The target is an RNA-binding S4 domain-containing protein from Bacillota.

Target sequence: MEKITISTPYIKLDQLLKWSGIVTDGSDAKILIQEGFVLVDDVQELRRGRKCYPDMVVTVKTPQDLKQLIVAKE

Starting antibody Fv, VH and VL, each numbered sequentially along its chain: VH: QVQLKQSGPGLVQPSQSLSITCTVSGFSLTTKNVHWVRQSPGKGLEWLGVILSDGETYYNTPFTSRLSINKDNSKSQVFFKMNSLQSNDTAIYYCARYNLSNDTSRIYWGQGTLVTVSA VL: DILLTQSPVILSVSPGERVSFSCRASQSVDMILHWYQQRTNGSPRLLIKYASQSASGIPSRFSGSGSGTDFTLSINSVESEDIADYYCQQIHGKVITFGAGTKLELK

Computed backbone of the complex, before any changes:
Amino acid sequence: MEKITISTPYIKLDQLLKWSGIVTDGSDAKILIQEGFVLVDDVQELRRGRKCYPDMVVTVKTPQDLKQLIVAKE
Amino acid sequence: QVQLKQSGPGLVQPSQSLSITCTVSGFSLTTKNVHWVRQSPGKGLEWLGVILSDGETYYNTPFTSRLSINKDNSKSQVFFKMNSLQSNDTAIYYCARYNLSNDTSRIYWGQGTLVTVSA
Amino acid sequence: DILLTQSPVILSVSPGERVSFSCRASQSVDMILHWYQQRTNGSPRLLIKYASQSASGIPSRFSGSGSGTDFTLSINSVESEDIADYYCQQIHGKVITFGAGTKLELK
């Protein structure tokens, strides 16, 4: 599980995927989210603008494994 | 300490409604989801639905027409209401917070509410 | 909906034996499969998350494996305190499903 540190109160899901390096741009983040490969606190999330606060866990299904991110504040 | 405390046990007449209040402490309803699960001798564990941190709700398919979950974030309360109860709805009803992170991976359960629907 | 089929319904073993529990999904759930233990009069306790990851405070004798549709929970040396019901659970989309459970009992 990778810790993603933010200085803001929250980060939008698509920005989180870019900030963490899982995708390189917003169009890839949008596709990944809208195609159902992303869970937020273990519930499928299709909204690219979902707000992710500290202590929330994002799980991303990749072809090889599951990648997990936990949001944390500085 | 994370805690979920449920309203007390209930005897419900057929066709009537069930209401359970789950009061949470040790976490905020604005950042964590609350799930509802019941358990009966005949059916085992059955997921009923969830209210997300942002207020969106999802219900298991058989319950979509008669289940309503709401919350009051400022009071740290989640409200479970199910209509049209029948005898096969007799079960222990739980509110739960799922936490699957590596730091605190566990499920936090309410103490359960035994609901008996008289025949 | 995804159906989870657990087998066998009952496992009877002696203390110290290795035991395995099977959970089969009707379609792929990737690795989003979790295992729970429930002792008599207790709440379900998370054992294994994401097919193979141990939950907090779970004894090392418990392990999980599998992906896609076929999953296994194993206890490498059963202790008397392991007598319980064991459930698998998956999350697919917005719906959560439990298996019907496998009962572990001592001979």

Every structure and every outcome described here is computed; no binding has been measured in the laboratory.

The first step makes three substitutions in CDR-H2 of VH: serine 53 to threonine, aspartate 54 to serine, and tyrosine 58 to aspartate. In the parent sequence, which here is the starting design, Ser53 hydrogen-bonds to target Arg50, Asp54 forms salt bridges with target Arg47 and Arg50, and Tyr58 lies against target Val43.

The combination underperforms the parent sequence in silico, so none of the three is kept. Thr53 retains the hydrogen bond to Arg50, but Ser54 has only marginal contact with Arg47, and Asp58 has little hold on Val43. A likely reason is the loss of a negative charge facing two arginines, though the step cannot separate that from the change at position 58.

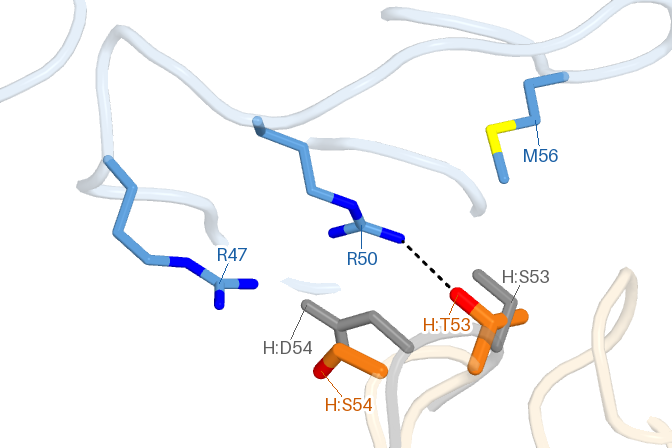
VH serine 53 to threonine and aspartate 54 to serine, with the old side chains in gray, the new ones in orange, and target residues Arg47, Arg50 and Met56 in blue. Here and below, any dashes link polar atoms that lie close in one sampled model; only those that persist from model to model count as bonds in the text.

The next step is a single substitution in CDR-L3 of VL: isoleucine 91 to threonine. Ile91 is a greasy side chain resting against target Asp42, a charged residue.

Predicted binding is improved by a large margin, and Thr91 is carried forward. The new side chain makes only slight contact with target Leu39 and Asp42, and several hydrogen bonds elsewhere disappear from the model, including one from VL Tyr50 to target Gln68. The contacts therefore do not account for the size of the gain. At most, one can infer that a smaller, more polar residue is better suited to a spot beside an aspartate.

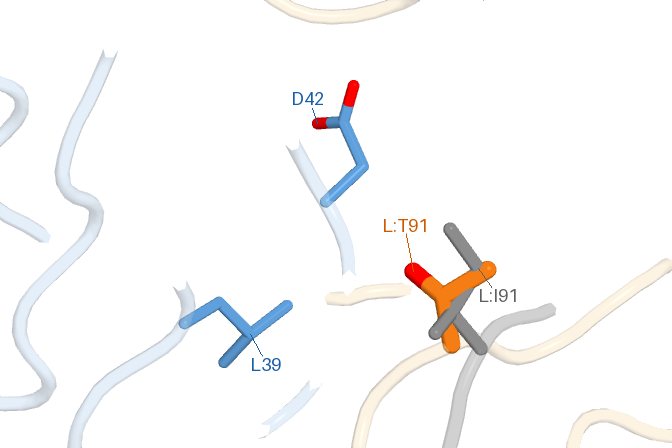
VL isoleucine 91 to threonine, shown with target residues Leu39 and Asp42.

Attention moves to CDR-H3 of VH, with serine 101 to proline. In the parent sequence, now carrying VL Thr91, Ser101 hydrogen-bonds to target Asp42 and also sits against target Val57.

This substitution is predicted to impair binding severely, and Ser101 stays. Pro101 still touches both Asp42 and Val57, but the hydrogen bond from Ser101 is gone, as is one made by the backbone of neighboring VH Leu100 to Asp42. Proline has no hydroxyl group and is conformationally rigid, so lost hydrogen bonding in this loop is a reasonable inference.

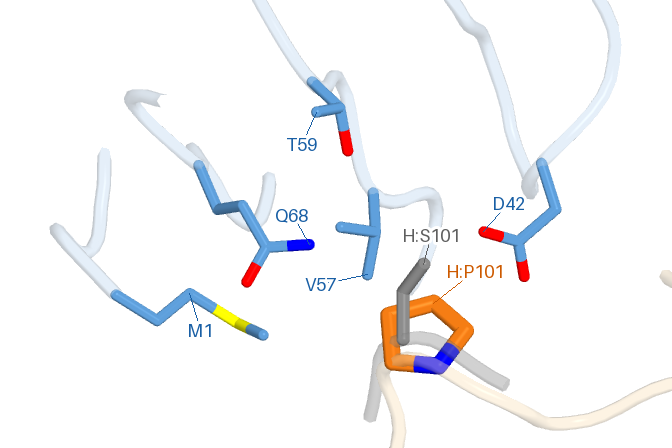
VH serine 101 to proline, with target residues Met1, Asp42, Val57, Thr59 and Gln68.

The same position is tried again, this time as serine 101 to aspartate. The starting point is unchanged: a hydrogen bond to target Asp42 and contact with target Val57.

The modelled interaction gets weaker, though the drop is smaller than with proline, and Ser101 is retained. Asp101 keeps its contact with Val57 and adds one with target Met1, but no longer hydrogen-bonds to Asp42. Two aspartates carry like charges, so repulsion between them probably contributes.

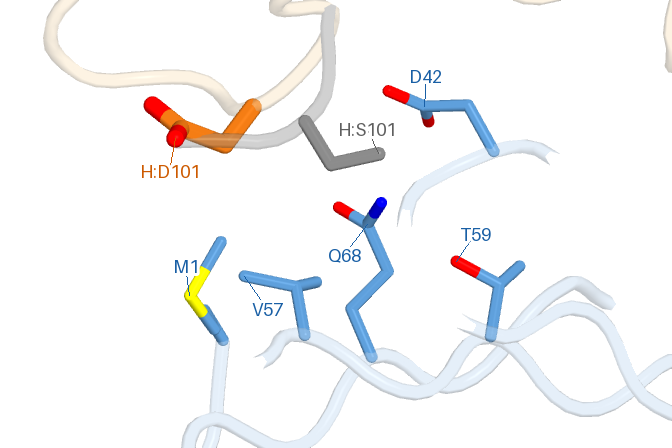
VH serine 101 to aspartate, with target residues Met1, Asp42, Val57, Thr59 and Gln68.

In CDR-H1 of VH, the next substitution is asparagine 33 to serine. The Asn33 side chain hydrogen-bonds to the backbone of target Asp41.

The change is predicted to boost binding, and Ser33 joins the parent sequence. Ser33 now hydrogen-bonds to Asp41 through both its backbone and its side chain. Nearby, VH Arg97 gains a salt bridge with Asp41, and the side chain of VH Lys32 hydrogen-bonds to the backbone of target Asp55. There is a cost, since VH Ser101 loses its contacts with Asp42 and Val57. The inference is that a small polar residue lets the binder engage Asp41 more fully.

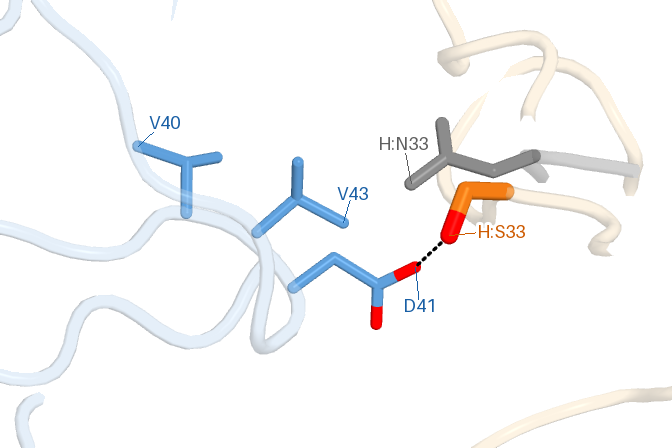
VH asparagine 33 to serine, with target residues Val40, Asp41 and Val43.

Three substitutions now come together: VH asparagine 102 to leucine in CDR-H3, VL methionine 31 to isoleucine in CDR-L1, and VL histidine 92 to phenylalanine in CDR-L3. Asn102 hydrogen-bonds to target Gln68 through both backbone and side chain. Met31 has no lasting contact with the target, and His92 offers a backbone hydrogen bond to target Gln44.

As a set, they outperform the parent sequence in silico, and all three are carried forward. Leu102 keeps its backbone hydrogen bond and lies against Gln68; Ile31 settles on the side chain of target Lys61; Phe92 preserves the bond to Gln44 while covering target Gly36 and Phe37. Added hydrophobic contact is the probable theme, but the step does not show which substitution matters most.

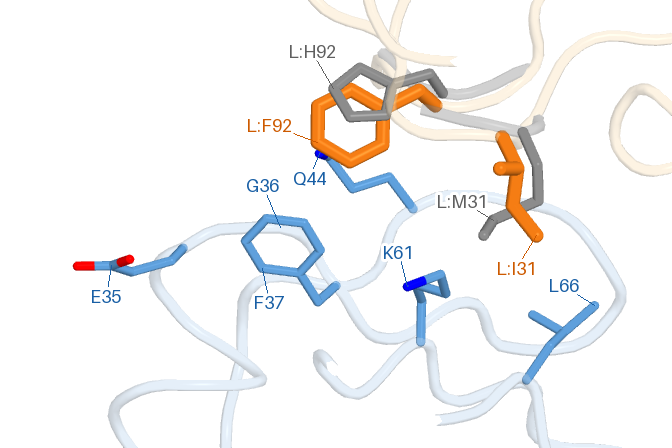
VL histidine 92 to phenylalanine and methionine 31 to isoleucine, with target residues Glu35, Gly36, Phe37, Gln44, Lys61 and Leu66.

Another group of three follows: VH asparagine 99 to glutamine and serine 101 to lysine, both in CDR-H3, and VL glycine 93 to valine in CDR-L3. All three old residues sit at the margin of the interface. Asn99 grazes target Asp42, Ser101 is near Met1 and Gln68, and Gly93 is close to Gln44.

Predicted binding is essentially unchanged, and the parent sequence stands. Lys101 now rests on Met1, while Gln99 and Val93 remain peripheral. VH Lys32 gains a salt bridge with target Asp55, but VL Asp30 and Ile32 lose their contacts with Phe37 and Leu39. Gains and losses plausibly offset one another.

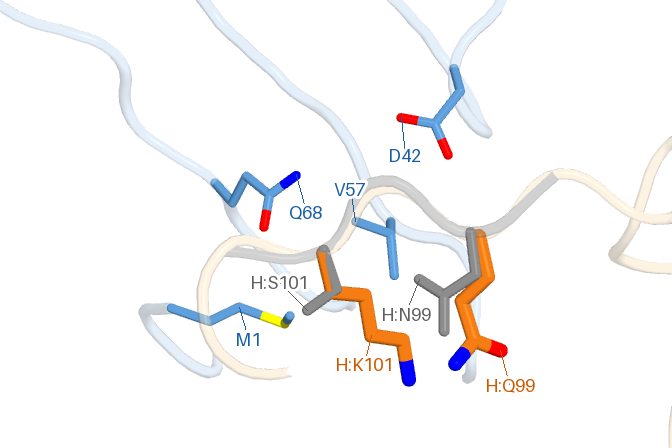
VH serine 101 to lysine and asparagine 99 to glutamine, with target residues Met1, Asp42, Val57 and Gln68.

The next set is VH serine 101 to methionine, VL aspartate 30 to glutamate in CDR-L1, and VL glycine 93 to asparagine. Ser101 and Gly93 are still peripheral, whereas Asp30 forms a salt bridge with target Lys61 and touches Phe37.

Together they are predicted to diminish binding, and none is adopted. Met101 packs against Met1, and Asn93 adds little. Glu30 still touches Phe37 and Lys61, yet its salt bridge is absent from the model, and VL Ile31 also loses its hold on Lys61. The weakened grip on Lys61 is a plausible cause, although three changes are mixed here.

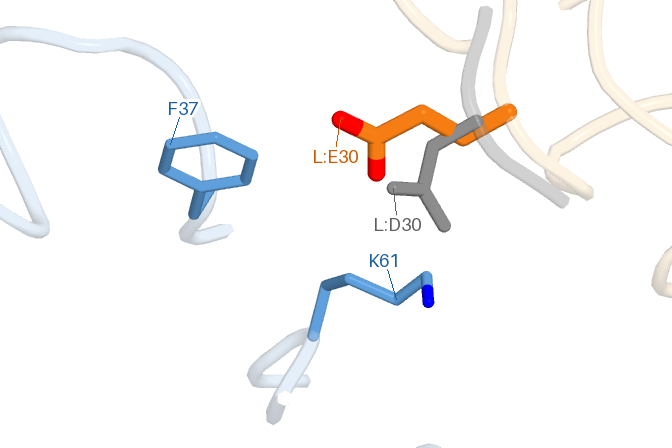
VL aspartate 30 to glutamate, with target residues Phe37 and Lys61.

A single substitution in CDR-L3 of VL comes next: lysine 94 to histidine. Lys94 contributes a backbone hydrogen bond to target Gln44.

Predicted binding stays level with the parent sequence, which keeps Lys94. His94 maintains the backbone bond and adds one from its side chain to the same glutamine. Because the backbone contact does not depend on the side chain, tolerance here is unsurprising; the extra bond brings no visible benefit.

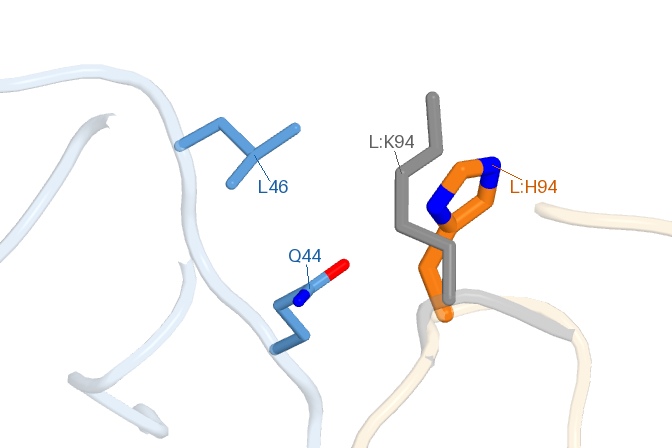
VL lysine 94 to histidine, with target residues Gln44 and Leu46.

In CDR-H2 of VH, leucine 52 is changed to phenylalanine. Leu52 packs on target Val43, one hydrophobic side chain against another.

The modelled interaction gets much weaker, and Leu52 remains. Phe52 still covers Val43 and reaches Asp41 as well, but VH Lys32 loses both its contact with Asp41 and its hydrogen bond to the backbone of Asp55. The likeliest reading is that the larger ring disturbs a well-fitted neighborhood, so more local contact does not mean a better interface.

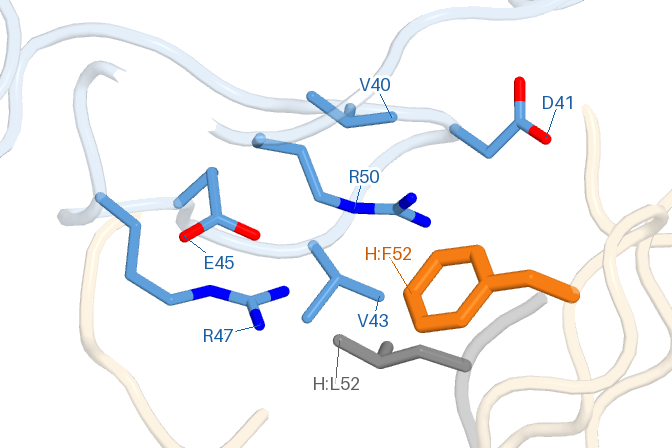
VH leucine 52 to phenylalanine, with target residues Val40, Asp41, Val43, Glu45, Arg47 and Arg50.

The step in CDR-L2 of VL is tyrosine 50 to aspartate. Tyr50 does two jobs: it hydrogen-bonds to target Asp42 and lies against target Leu66.

This substitution is predicted to impair binding by a wide margin, so Tyr50 stays. Asp50 scarcely reaches Leu66 and makes no hydrogen bond to Asp42. Aspartate is smaller, lacks an aromatic ring, and brings a negative charge toward another one, which fits the result.

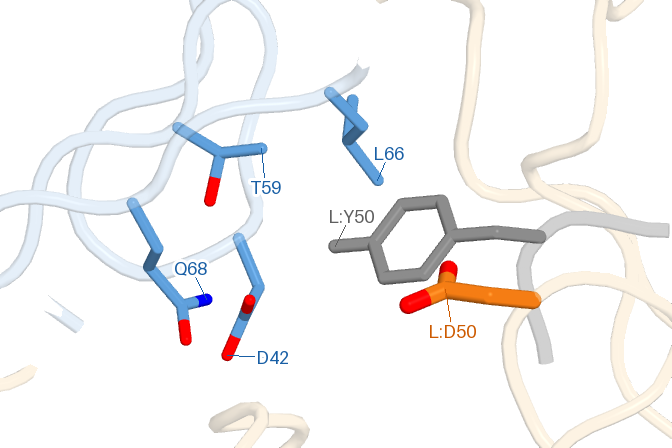
VL tyrosine 50 to aspartate, with target residues Asp42, Thr59, Leu66 and Gln68.

Three substitutions are then combined: VH lysine 32 to arginine in CDR-H1, VH glutamate 56 to aspartate in CDR-H2, and VL glycine 93 to serine. Lys32 packs on target Asp41 and hydrogen-bonds to the backbone of Asp55. Glu56 comes only loosely near Arg47, and Gly93 only loosely near Gln44.

Predicted binding is about the same, and the parent sequence is unaltered. On paper the new contacts look richer: Arg32 forms salt bridges with Asp41 and Asp55, and Asp56 forms one with Arg47. However, VH Arg97 loses its own salt bridge with Asp41. One positive charge may simply be replacing another there.

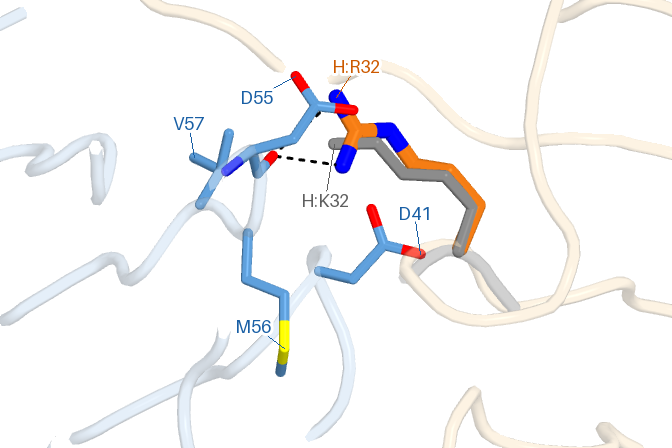
VH lysine 32 to arginine, with target residues Asp41, Asp55, Met56 and Val57.

Back in CDR-H2 of VH, serine 53 is replaced by arginine. Ser53 hydrogen-bonds to target Arg50.

The variant strongly underperforms the parent sequence in silico, and Ser53 is kept. Arg53 turns to a salt bridge with Asp41 and contact with Met56, giving up the bond to Arg50. The backbone hydrogen bond from VH Ser33 to Asp41 is also lost. A bulky positive residue is probably a poor match for a place bordered by target arginines.

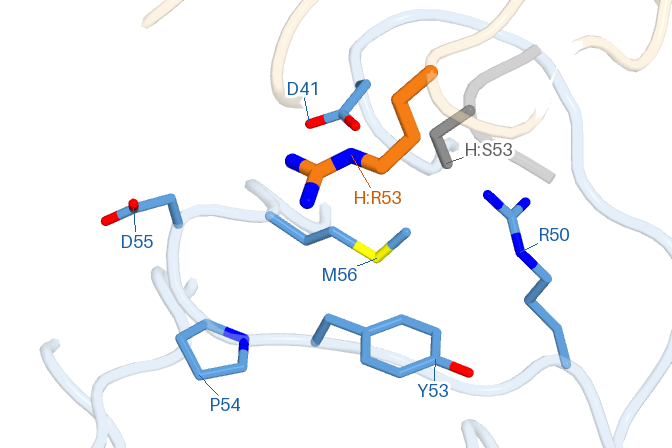
VH serine 53 to arginine, with target residues Asp41, Arg50, Tyr53, Pro54, Asp55 and Met56.

In CDR-H3 of VH, aspartate 103 becomes glutamate. The Asp103 side chain hydrogen-bonds to the backbone of target Met1.

Predicted binding does not shift appreciably, and Asp103 is retained. Glu103 makes the same hydrogen bond and adds contact with the Met1 side chain. With charge and bonding both preserved, a neutral result is reasonable.

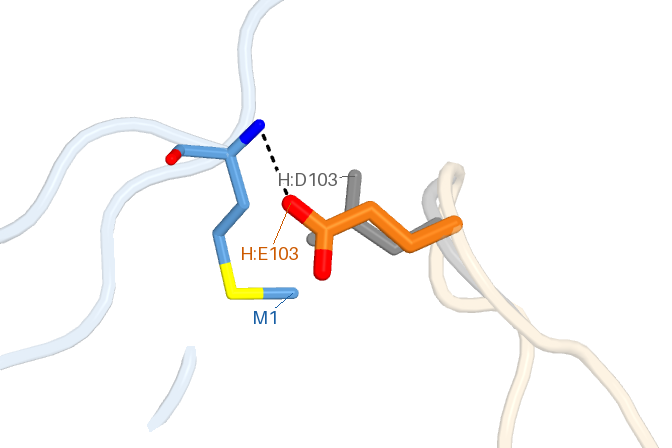
VH aspartate 103 to glutamate, with target residue Met1.

A VH trio follows: threonine 31 to histidine in CDR-H1, tyrosine 58 to leucine in CDR-H2, and leucine 100 to tyrosine in CDR-H3. Thr31 touches target Met56, Tyr58 packs on Val43, and Leu100 packs on Asp42 while its backbone hydrogen-bonds to Asp42 and Gln68.

The set is predicted to reduce binding, and the parent sequence is left as it was. His31 shifts to target Tyr53, Leu58 nearly loses Val43, and Tyr100 reproduces the contacts of Leu100. VH Arg97 also loses its salt bridge with Asp41. Weaker coverage of Val43 may contribute, but the individual effects cannot be separated.

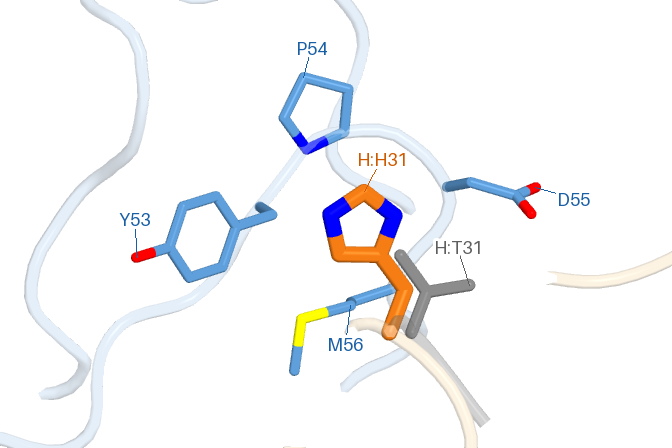
VH threonine 31 to histidine, with target residues Tyr53, Pro54, Asp55 and Met56.

This step tests VH aspartate 54 to tyrosine in CDR-H2. Asp54 forms salt bridges with target Arg47 and Arg50 and packs on Arg50.

Binding is predicted to be greatly diminished, and Asp54 stays in place. Tyr54 finds new partners in target Tyr53 and Met56, but both salt bridges vanish. An uncharged aromatic ring cannot replace the negative charge that the two arginines attract, which is the probable reason.

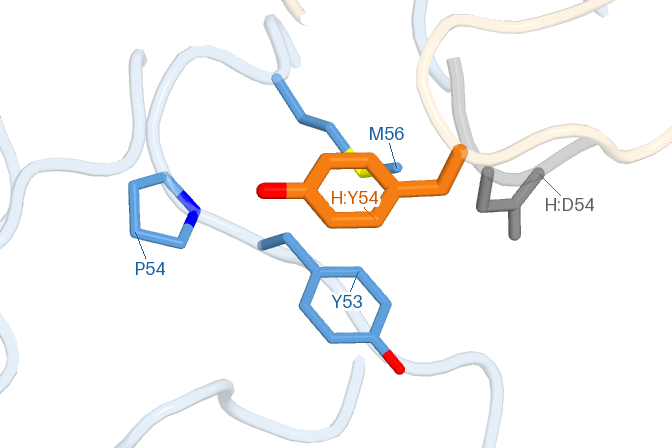
VH aspartate 54 to tyrosine, with the old binder laid onto the new pose and target residues Tyr53, Pro54 and Met56.

The best design overall is thus the parent sequence as it stood after the three-part step at VH 102, VL 31 and VL 92. It differs from the start by VH Ser33 and Leu102 and by VL Ile31, Thr91 and Phe92, and its predicted binding is far better than that of the starting design.

Final VH and VL: VH: QVQLKQSGPGLVQPSQSLSITCTVSGFSLTTKSVHWVRQSPGKGLEWLGVILSDGETYYNTPFTSRLSINKDNSKSQVFFKMNSLQSNDTAIYYCARYNLSLDTSRIYWGQGTLVTVSA VL: DILLTQSPVILSVSPGERVSFSCRASQSVDIILHWYQQRTNGSPRLLIKYASQSASGIPSRFSGSGSGTDFTLSINSVESEDIADYYCQQTFGKVITFGAGTKLELK

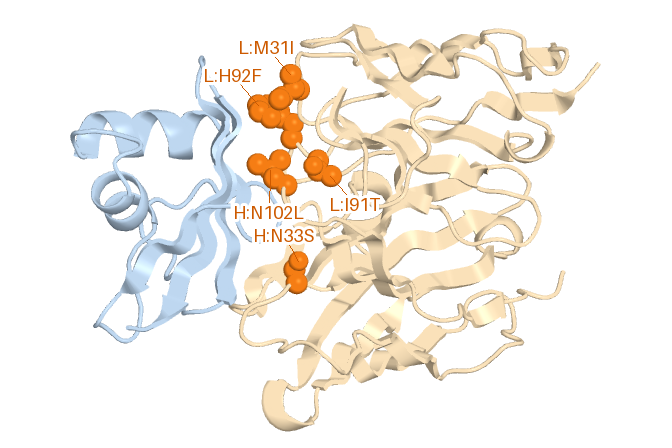
The whole final complex, with the target in pale blue, the binder in pale orange, and the side chains that differ from the start as orange spheres.

What, then, does this target want from a binder? The predictions favor matching its charges first. Target Arg47 and Arg50 call for an acidic residue at VH 54: tyrosine there is strongly disfavored, and serine appears in a weaker combination. Next door, VH 53 suits a small polar residue. Arginine is strongly disfavored, while threonine keeps the contact but was never judged alone. On the other side, target Asp41 and Asp55 favor a basic residue at VH 32, where lysine and arginine seem comparable, and a small serine at VH 33. VH Arg97 also pairs with Asp41 in the final model, though it was never varied.

Hydrophobic contacts need the right size as well as the right character. Leucine at VH 52 suits Val43, and phenylalanine does not. Tyrosine at VH 58 covers Val43 too; aspartate and leucine both lose that contact, but only within weaker combinations. On VL, Tyr50 deserves protection for its paired contacts with Asp42 and Leu66. Phe92 and Ile31, along with VH Leu102, are favored as a group, without proof for any one of them. Asp30 is a sensible partner for Lys61, with glutamate doubtful.

Near target Asp42, threonine at VL 91 is clearly favored, even though its contacts do not explain why. At VH 101, proline and aspartate are best avoided; lysine was neutral in company, and methionine belonged to a weaker set. VL 94 and VH 103 tolerate the conservative changes tried, so they offer room for variation more than for improvement. The broader lesson is that a new contact is worth little, in these predictions, if it costs an established charge pair or disturbs its neighbors.